Q: How can a binder cover exposed aromatic and aliphatic side chains while accommodating the charges around them? That is the problem on this face of dynein axonemal assembly factor 1 homolog.

Target: MADDAENISPDEGGVPSNHDSSDDARASPESESLASKLENNGEADDEATEELVILDVDAVTIENLDGLVGLNSLFLGKNKITRLQNLDCLLNLKVLGIQSNRITKIEGLGRLVSLDQLYLSHNGIQILEGLNNNTKLNTLDLACNRIHRIENISHLVNLEEFWVRSSRVPLLSFRLCRDSFNLVCYGQFNGNAVSDWKDIDELIPAKGLQTVYLEGNPIQQDPNYRRKLKLALPSLVQIDATLCR

Starting 70-residue minibinder: MKPLKDMTKAELNRAVFDAIADNPKYRAQFRGVSKILRVEPSPDNPNQVAVYVRTKSGEEELILVEIPED

The two are predicted to dock like this:
Amino acid sequence: MADDAENISPDEGGVPSNHDSSDDARASPESESLASKLENNGEADDEATEELVILDVDAVTIENLDGLVGLNSLFLGKNKITRLQNLDCLLNLKVLGIQSNRITKIEGLGRLVSLDQLYLSHNGIQILEGLNNNTKLNTLDLACNRIHRIENISHLVNLEEFWVRSSRVPLLSFRLCRDSFNLVCYGQFNGNAVSDWKDIDELIPAKGLQTVYLEGNPIQQDPNYRRKLKLALPSLVQIDATLCR
Amino acid sequence: MKPLKDMTKAELNRAVFDAIADNPKYRAQFRGVSKILRVEPSPDNPNQVAVYVRTKSGEEELILVEIPED
């Protein structure tokens, strides 16, 4: 996984207000830290107290998050979670990391209206969906899933980083020129498989898009891959691990 | 893997989140963190990310996170 573009330092549209990192868009985003009912460590900042939660390894279920309404970051990576659920109370959540789990469906995120960064790499997601209300997303990581279509994200106009890299496991090819040996295919065949250039149109509304990872998808096989991406998405600074010039 | 100095903020964040998930030392250390303030490549070690945090006690601290090479 590789990017050259910097993340925008703290969003201007973030819910918590801060001198440097939380964003305040003028007039548009009116979100504020809603409640800091959670335990504070005696901090007296100019924004709501932020919390970070890391689940233990081998967790199977998302649970016991009730009442953590001030939570800004939730790290659930490298667990065995199969469903996104029980997240509705986290109205101020900005970062959700749930990479390397067993998620097959993007769901349960509809109340996370402050979400800026979503890391879902190395799951089993087949359909890009379920992000209707997550309009503040600037980073969306869907690398190493099973997605075939870029769809249902044209409303994510703040997107800056979009990662849908496919697995690097070599595809076994069928070769008829080796006698009749043509049916043995081994390796992982569960990667992302974006192939249609029309899907790139879904990213056009994200006028600030800086980085895209499509490496390893069938669409990369086009000999004009980088040129066509840059033409379609002129804001790009980086395609896969390589800067645009 | 490309050099950490060439990574975007999003790539550095992902590398840090993976390191926390994979390493019990970092999982334990970051349980005392209330907020990650910023991440940047360490100027002194090409394999480390400098993670600036606010702890649950309110202190601002630096945690150096080692990113394994492939």

A: The binder lays its first helix across the target's strands, with a second helix and a strand alongside. All structures and binding effects here are computed predictions, not experimental findings.

Q: What does Arg14→Trp + Phe17→Tyr + Asp18→Leu do to the binder? Arg14 pairs with target Asp141 and lies against Tyr119 and Trp163; Phe17 covers target Phe75, Val95 and Tyr119; Asp18 hydrogen-bonds to target Gln99.

A: The variant is predicted to bind far worse, with no reliable placement. Added bulk and lost polar partners may both contribute.

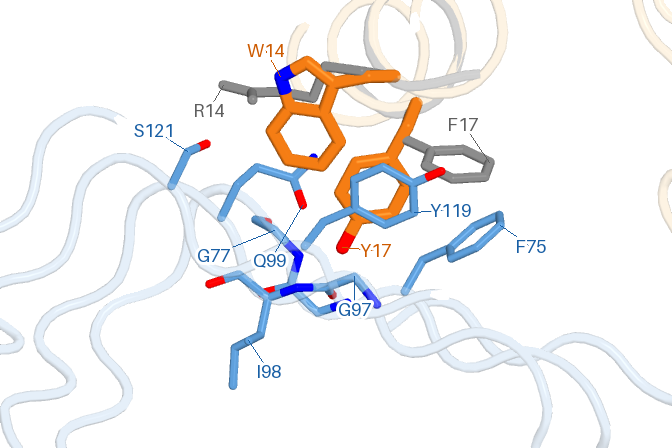
Phe17→Tyr and Arg14→Trp overlaid near target Phe75, Gln99 and Tyr119, with old side chains gray, new ones orange and target residues blue. These views use one predicted model apiece and draw its polar contacts as dashes; the description keeps to bonds found in a majority of the models.

Q: And Phe17→Ile alone, on that same hydrophobic patch?

A: It is predicted to bind far better and becomes the parent sequence, the basis for further substitutions. Ile17 keeps target Phe75 and Tyr119, while the binder shifts, bringing Ile20 and Phe30 onto target Ile54, and Val33 onto target Leu52. The smaller side chain probably lets the neighboring surface settle.

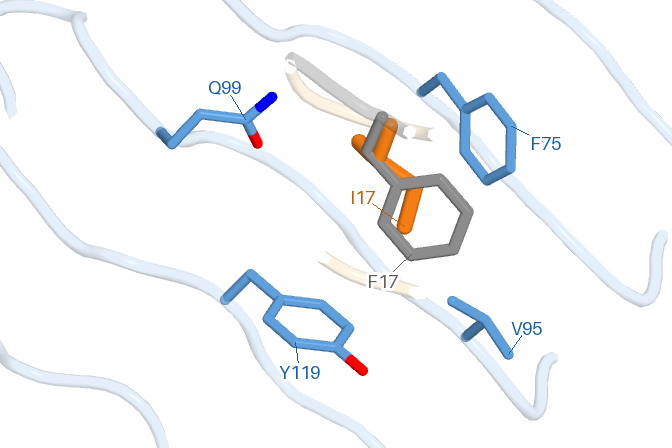
Phe17→Ile beside target Phe75, Val95 and Tyr119.

Q: What about Ala15→Leu, where alanine has no lasting target contact?

A: Predicted binding is about the same, so the parent sequence stays. The pose shifts, but leucine finds no partner either.

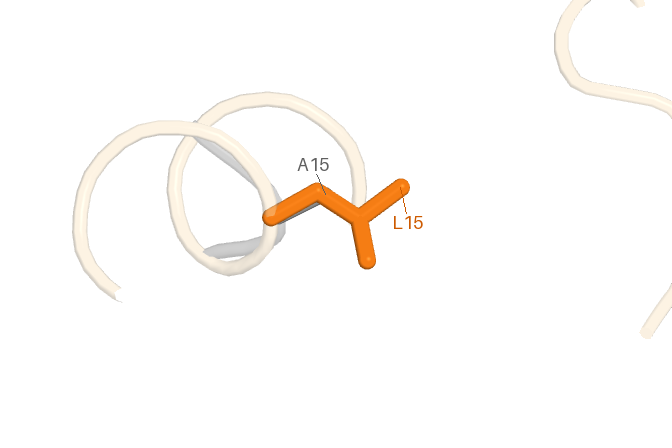
Ala15→Leu, with no target residue close enough to draw.

Q: How does Asp22→Ser + Arg31→Lys + Val33→Lys fare? Asp22 and Arg31 form salt bridges to target Lys78 and Asp56, and Val33 touches target Leu52.

A: It is predicted to bind worse. Ser22 hydrogen-bonds to target Lys78, Lys31 only grazes target Ile54, and Lys33 has no stable partner. Lost charge pairing or hydrophobic cover could be responsible.

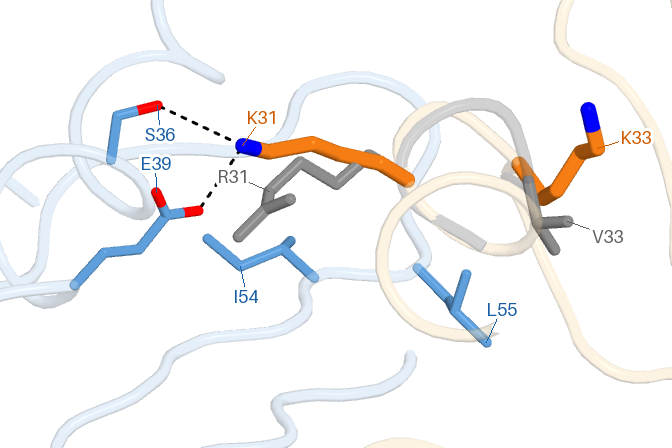
Arg31→Lys and Val33→Lys near target Ile54 and Leu55.

Q: Consider Arg14→Ile + Arg27→Ala + Ile36→Leu. Arg14 bridges to target Asp141, Arg27 hydrogen-bonds to the backbone of target Leu55, and Ile36 touches target Leu52 and Phe75.

A: This variant is predicted to bind far worse and has no dependable pose. Isoleucine lacks arginine's reach and charge, a plausible cause, though not an isolated one.

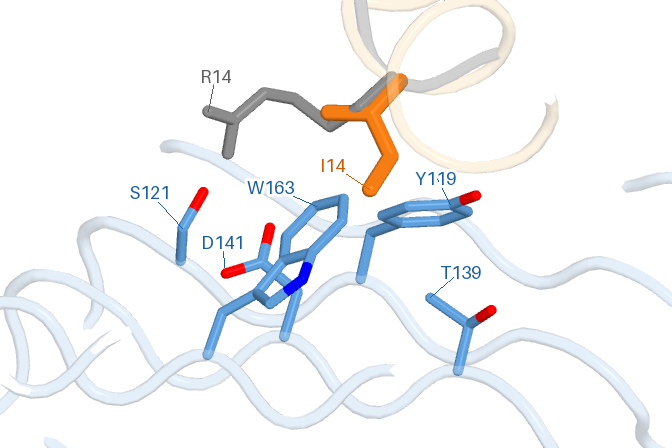
Arg14→Ile overlaid near target Tyr119, Asp141 and Trp163.

Q: Binder Ala21 rests against target Gly77. What happens with Ala21→Tyr?

A: It is predicted to bind far worse. Yet tyrosine touches target Ile54, Phe75, Gly77 and Lys78 and hydrogen-bonds to the nearby backbone. Its bulk may displace the binder, since Ile20 leaves target Phe75 and Arg27 loses its backbone bond. New local contacts need not improve the whole interface.

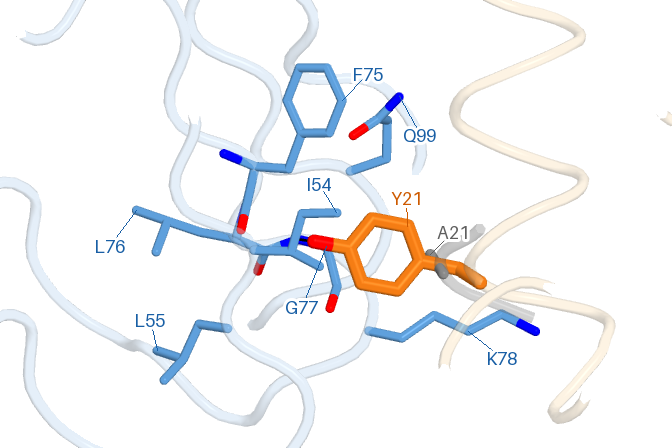
Ala21→Tyr among target Ile54, Phe75, Gly77 and Lys78.

Q: And Thr8→Asn + Arg27→Leu + Phe30→Lys? The original residues contact target Glu161, the Leu55 to Val57 stretch, and Ile54, respectively.

A: Predicted binding is far worse. Asn8 keeps the hydrogen bond to target Glu161, but Leu27 and Lys30 make no lasting contact, and binder Arg31, Val33 and Ser34 lose interactions too. That flank appears to loosen.

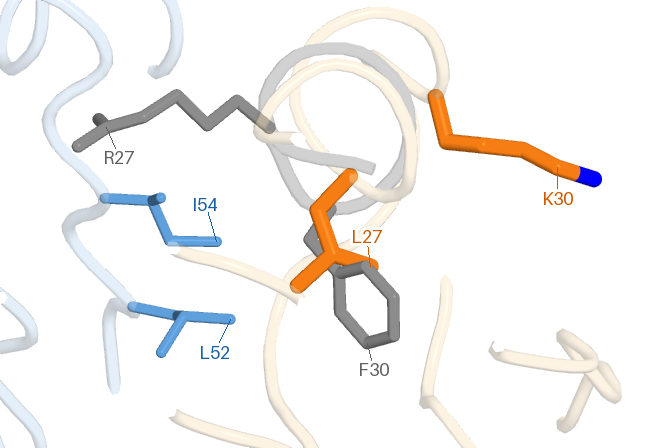
Arg27→Leu and Phe30→Lys near target Leu52 and Ile54.

Q: What if Asp22→Glu lengthens the acid paired with target Lys78?

A: Predicted binding is essentially unchanged, and aspartate stays. Glutamate preserves the salt bridge, suggesting that either length fits.

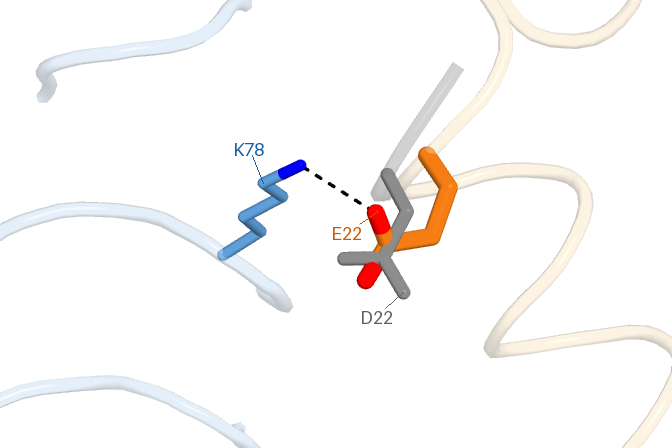
Asp22→Glu beside target Lys78.

Q: How about Ile17→Trp + Arg31→Tyr + Lys35→Arg? Ile17 sits on target Phe75 and Tyr119, while Arg31 and Lys35 pair with target Asp56 and Glu51.

A: The combination is predicted to bind far worse, without a credible pose. Crowding by tryptophan would fit the earlier preference for isoleucine over phenylalanine, but the other substitutions may contribute.

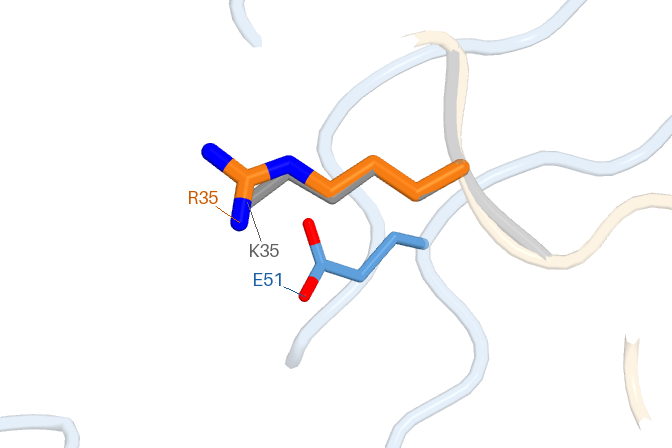
Lys35→Arg overlaid beside target Glu51.

Q: What of Ala10→Leu + Asp18→Thr + Val33→Trp? Ala10 nestles against target Thr139, Glu161 and Trp163; Asp18 bonds to target Gln99; Val33 meets target Leu52.

A: It is predicted to bind far worse, and its placement is uncertain. Leucine may overfill alanine's space, although its effect cannot be separated out.

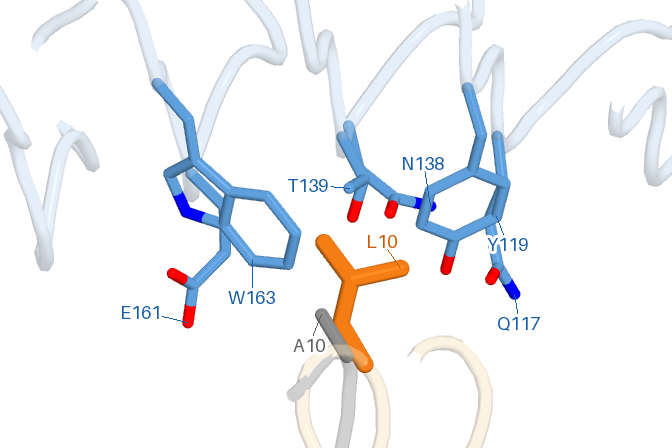
Ala10→Leu overlaid near target Thr139, Glu161 and Trp163.

Q: What does Asp22→Ser do alone, at the salt bridge to target Lys78?

A: It leaves predicted binding about level and is not carried forward. Serine's hydrogen bond to that lysine may compensate. The earlier setback involving Ser22 therefore probably depends on Lys31, Lys33 or the combination.

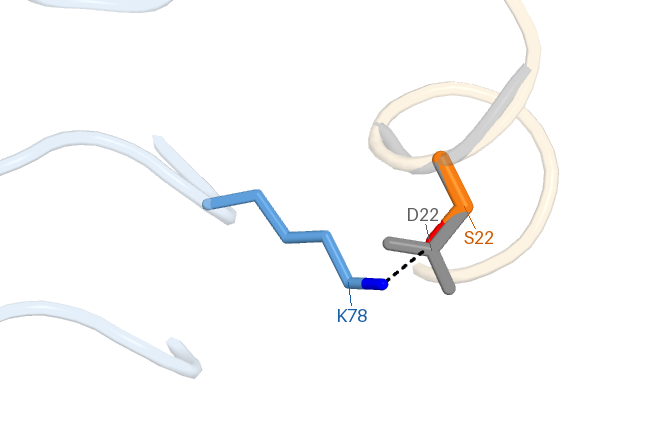
Asp22→Ser beside target Lys78.

Q: And Asn13→Met + Arg27→Lys + Arg31→Lys? Asn13 hydrogen-bonds to target Gln117 and Arg27 to the backbone of target Leu55, while Arg31 pairs with target Asp56.

A: This variant is predicted to bind better and becomes the parent sequence. Met13 lies against target Tyr119, Lys31 keeps the salt bridge, and Lys27 only brushes the surface. Binder Ala10 gains a backbone hydrogen bond to target Tyr119, and binder Arg14 and Ile17 reach target Gln99. Closer packing around the tyrosine may explain the gain, but no single substitution can take the credit.

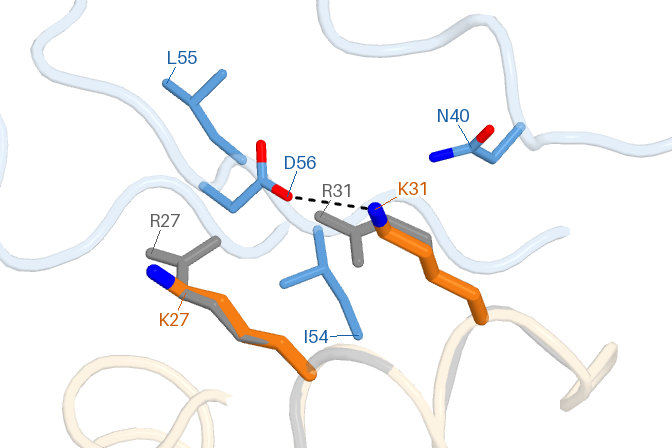
Arg27→Lys and Arg31→Lys near target Ile54, Leu55 and Asp56.

Q: What follows from Ile20→Asn + Lys27→Phe + Lys31→Ser? Ile20 covers target Ile54 and Phe75, Lys27 skims the surface, and Lys31 pairs with target Asp56.

A: Modelled binding is far worse, with no settled pose. A polar group on the hydrophobic patch and a missing salt bridge are both plausible costs.

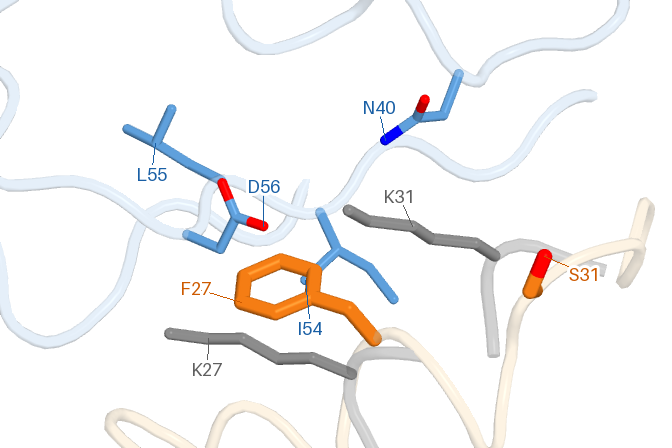
Lys27→Phe and Lys31→Ser overlaid near target Ile54, Leu55 and Asp56.

Q: Take Asp18→Glu + Ile20→Met + Asp22→Ala. The old side chains meet target Gln99, the Ile54 and Phe75 patch, and Lys78, respectively.

A: Together they give a variant predicted to bind far worse. Alanine cannot supply a polar side chain for the lysine, but without a trustworthy pose the cause remains open.

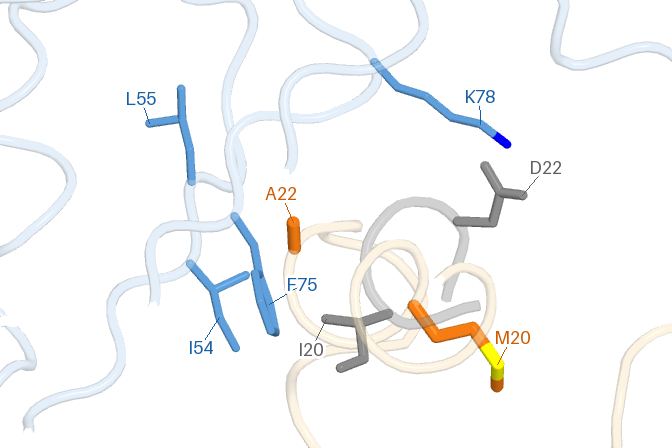
Ile20→Met and Asp22→Ala overlaid near target Ile54, Phe75 and Lys78.

Q: How does Thr8→Tyr + Asp22→Gln + Ser34→Lys compare? Thr8 hydrogen-bonds to target Glu161, Asp22 pairs with target Lys78, and Ser34 grazes target Glu50 to Leu52.

A: It is predicted to bind far worse. No reliable complex emerges, and the old contacts do not single out a cause.

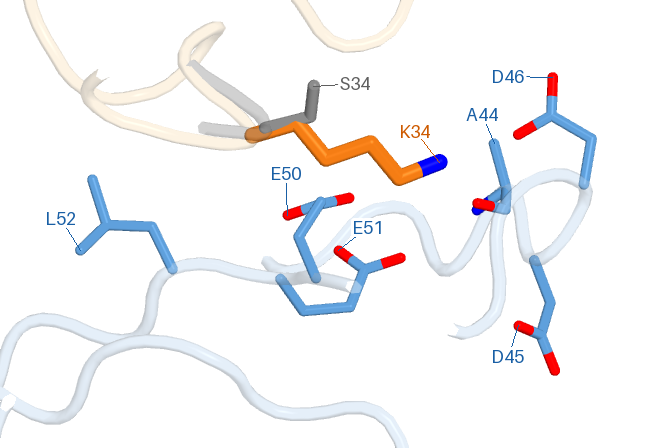
Ser34→Lys overlaid near target Glu50, Glu51 and Leu52.

Q: And Lys2→Glu + Ile17→Asn + Lys56→Arg? Lys2 hydrogen-bonds to target Gln238, Ile17 touches target Phe75, Gln99 and Tyr119, and binder Lys56 has no regular partner.

A: Binding is predicted to be far worse, with the pose unresolved. Asparagine probably suits the aromatic patch poorly, though the charge reversal could also matter.

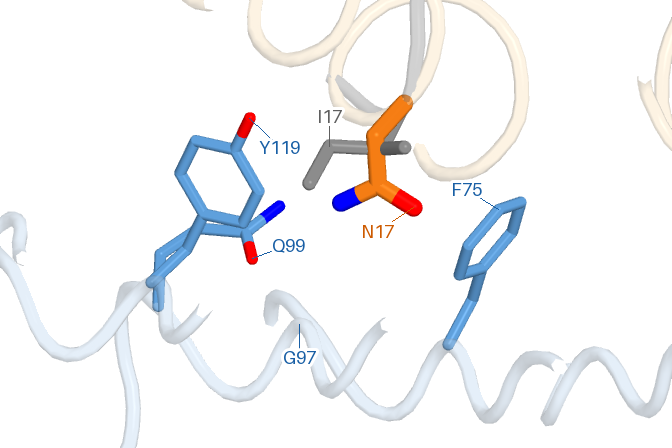
Ile17→Asn overlaid near target Phe75, Gln99 and Tyr119.

Q: What about Ala10→Glu + Asp18→His + Ala21→Glu? Ala10 sits against target Thr139, Glu161 and Trp163, Asp18 bonds to target Gln99, and Ala21 touches target Lys78.

A: This variant is predicted to bind far worse and cannot be placed reliably. Both alanine sites may be too tight, and Glu10 could repel target Glu161.

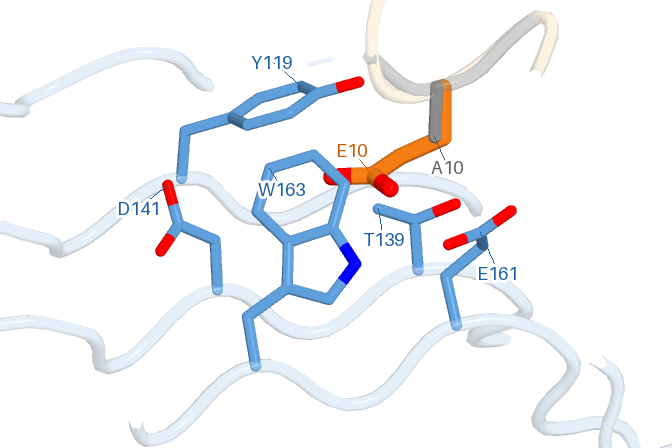
Ala10→Glu overlaid near target Asp141, Glu161 and Trp163.

Q: Which design comes out best overall?

A: The one carrying Asn13→Met + Phe17→Ile + Arg27→Lys + Arg31→Lys. It is predicted to bind far better than the start, with a confidently modelled interface.

Final sequence: MKPLKDMTKAELMRAVIDAIADNPKYKAQFKGVSKILRVEPSPDNPNQVAVYVRTKSGEEELILVEIPED

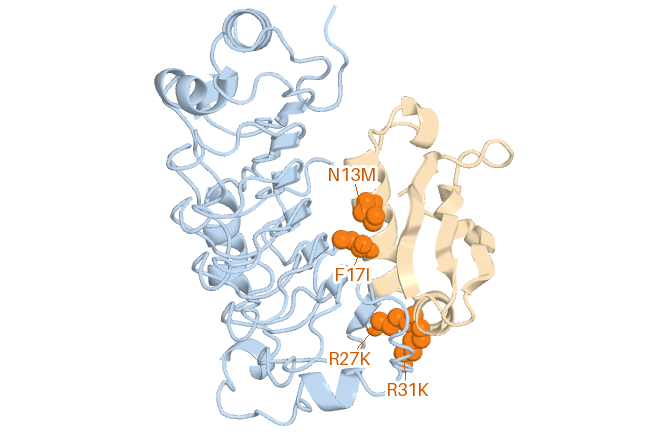
The final complex, with the target pale blue, the binder pale orange and side chains that differ from the start as orange spheres.

Q: So what does this target want from a binder?

A: The predictions favor moderately sized hydrophobic side chains along the first helix: Ile17 on target Phe75 and Tyr119, Ile20 on target Ile54 and Phe75, and possibly Met13 on target Tyr119. Binder Val33 and Ile36 extend that cover. Single substitutions support isoleucine over phenylalanine at binder position 17 and alanine over tyrosine at 21; the case for a small residue at 10 rests on combined changes.

Around this core, the favored design pairs binder Arg14 with target Asp141, Asp18 with target Gln99, and Lys31 with target Asp56. Binder position 22 accepts aspartate, glutamate or serine opposite target Lys78. The predictions discourage aromatic bulk at binder positions 17 and 21 and, less certainly, enlarging Ala10, replacing Arg14, or putting polar side chains at 17, 20 and 33.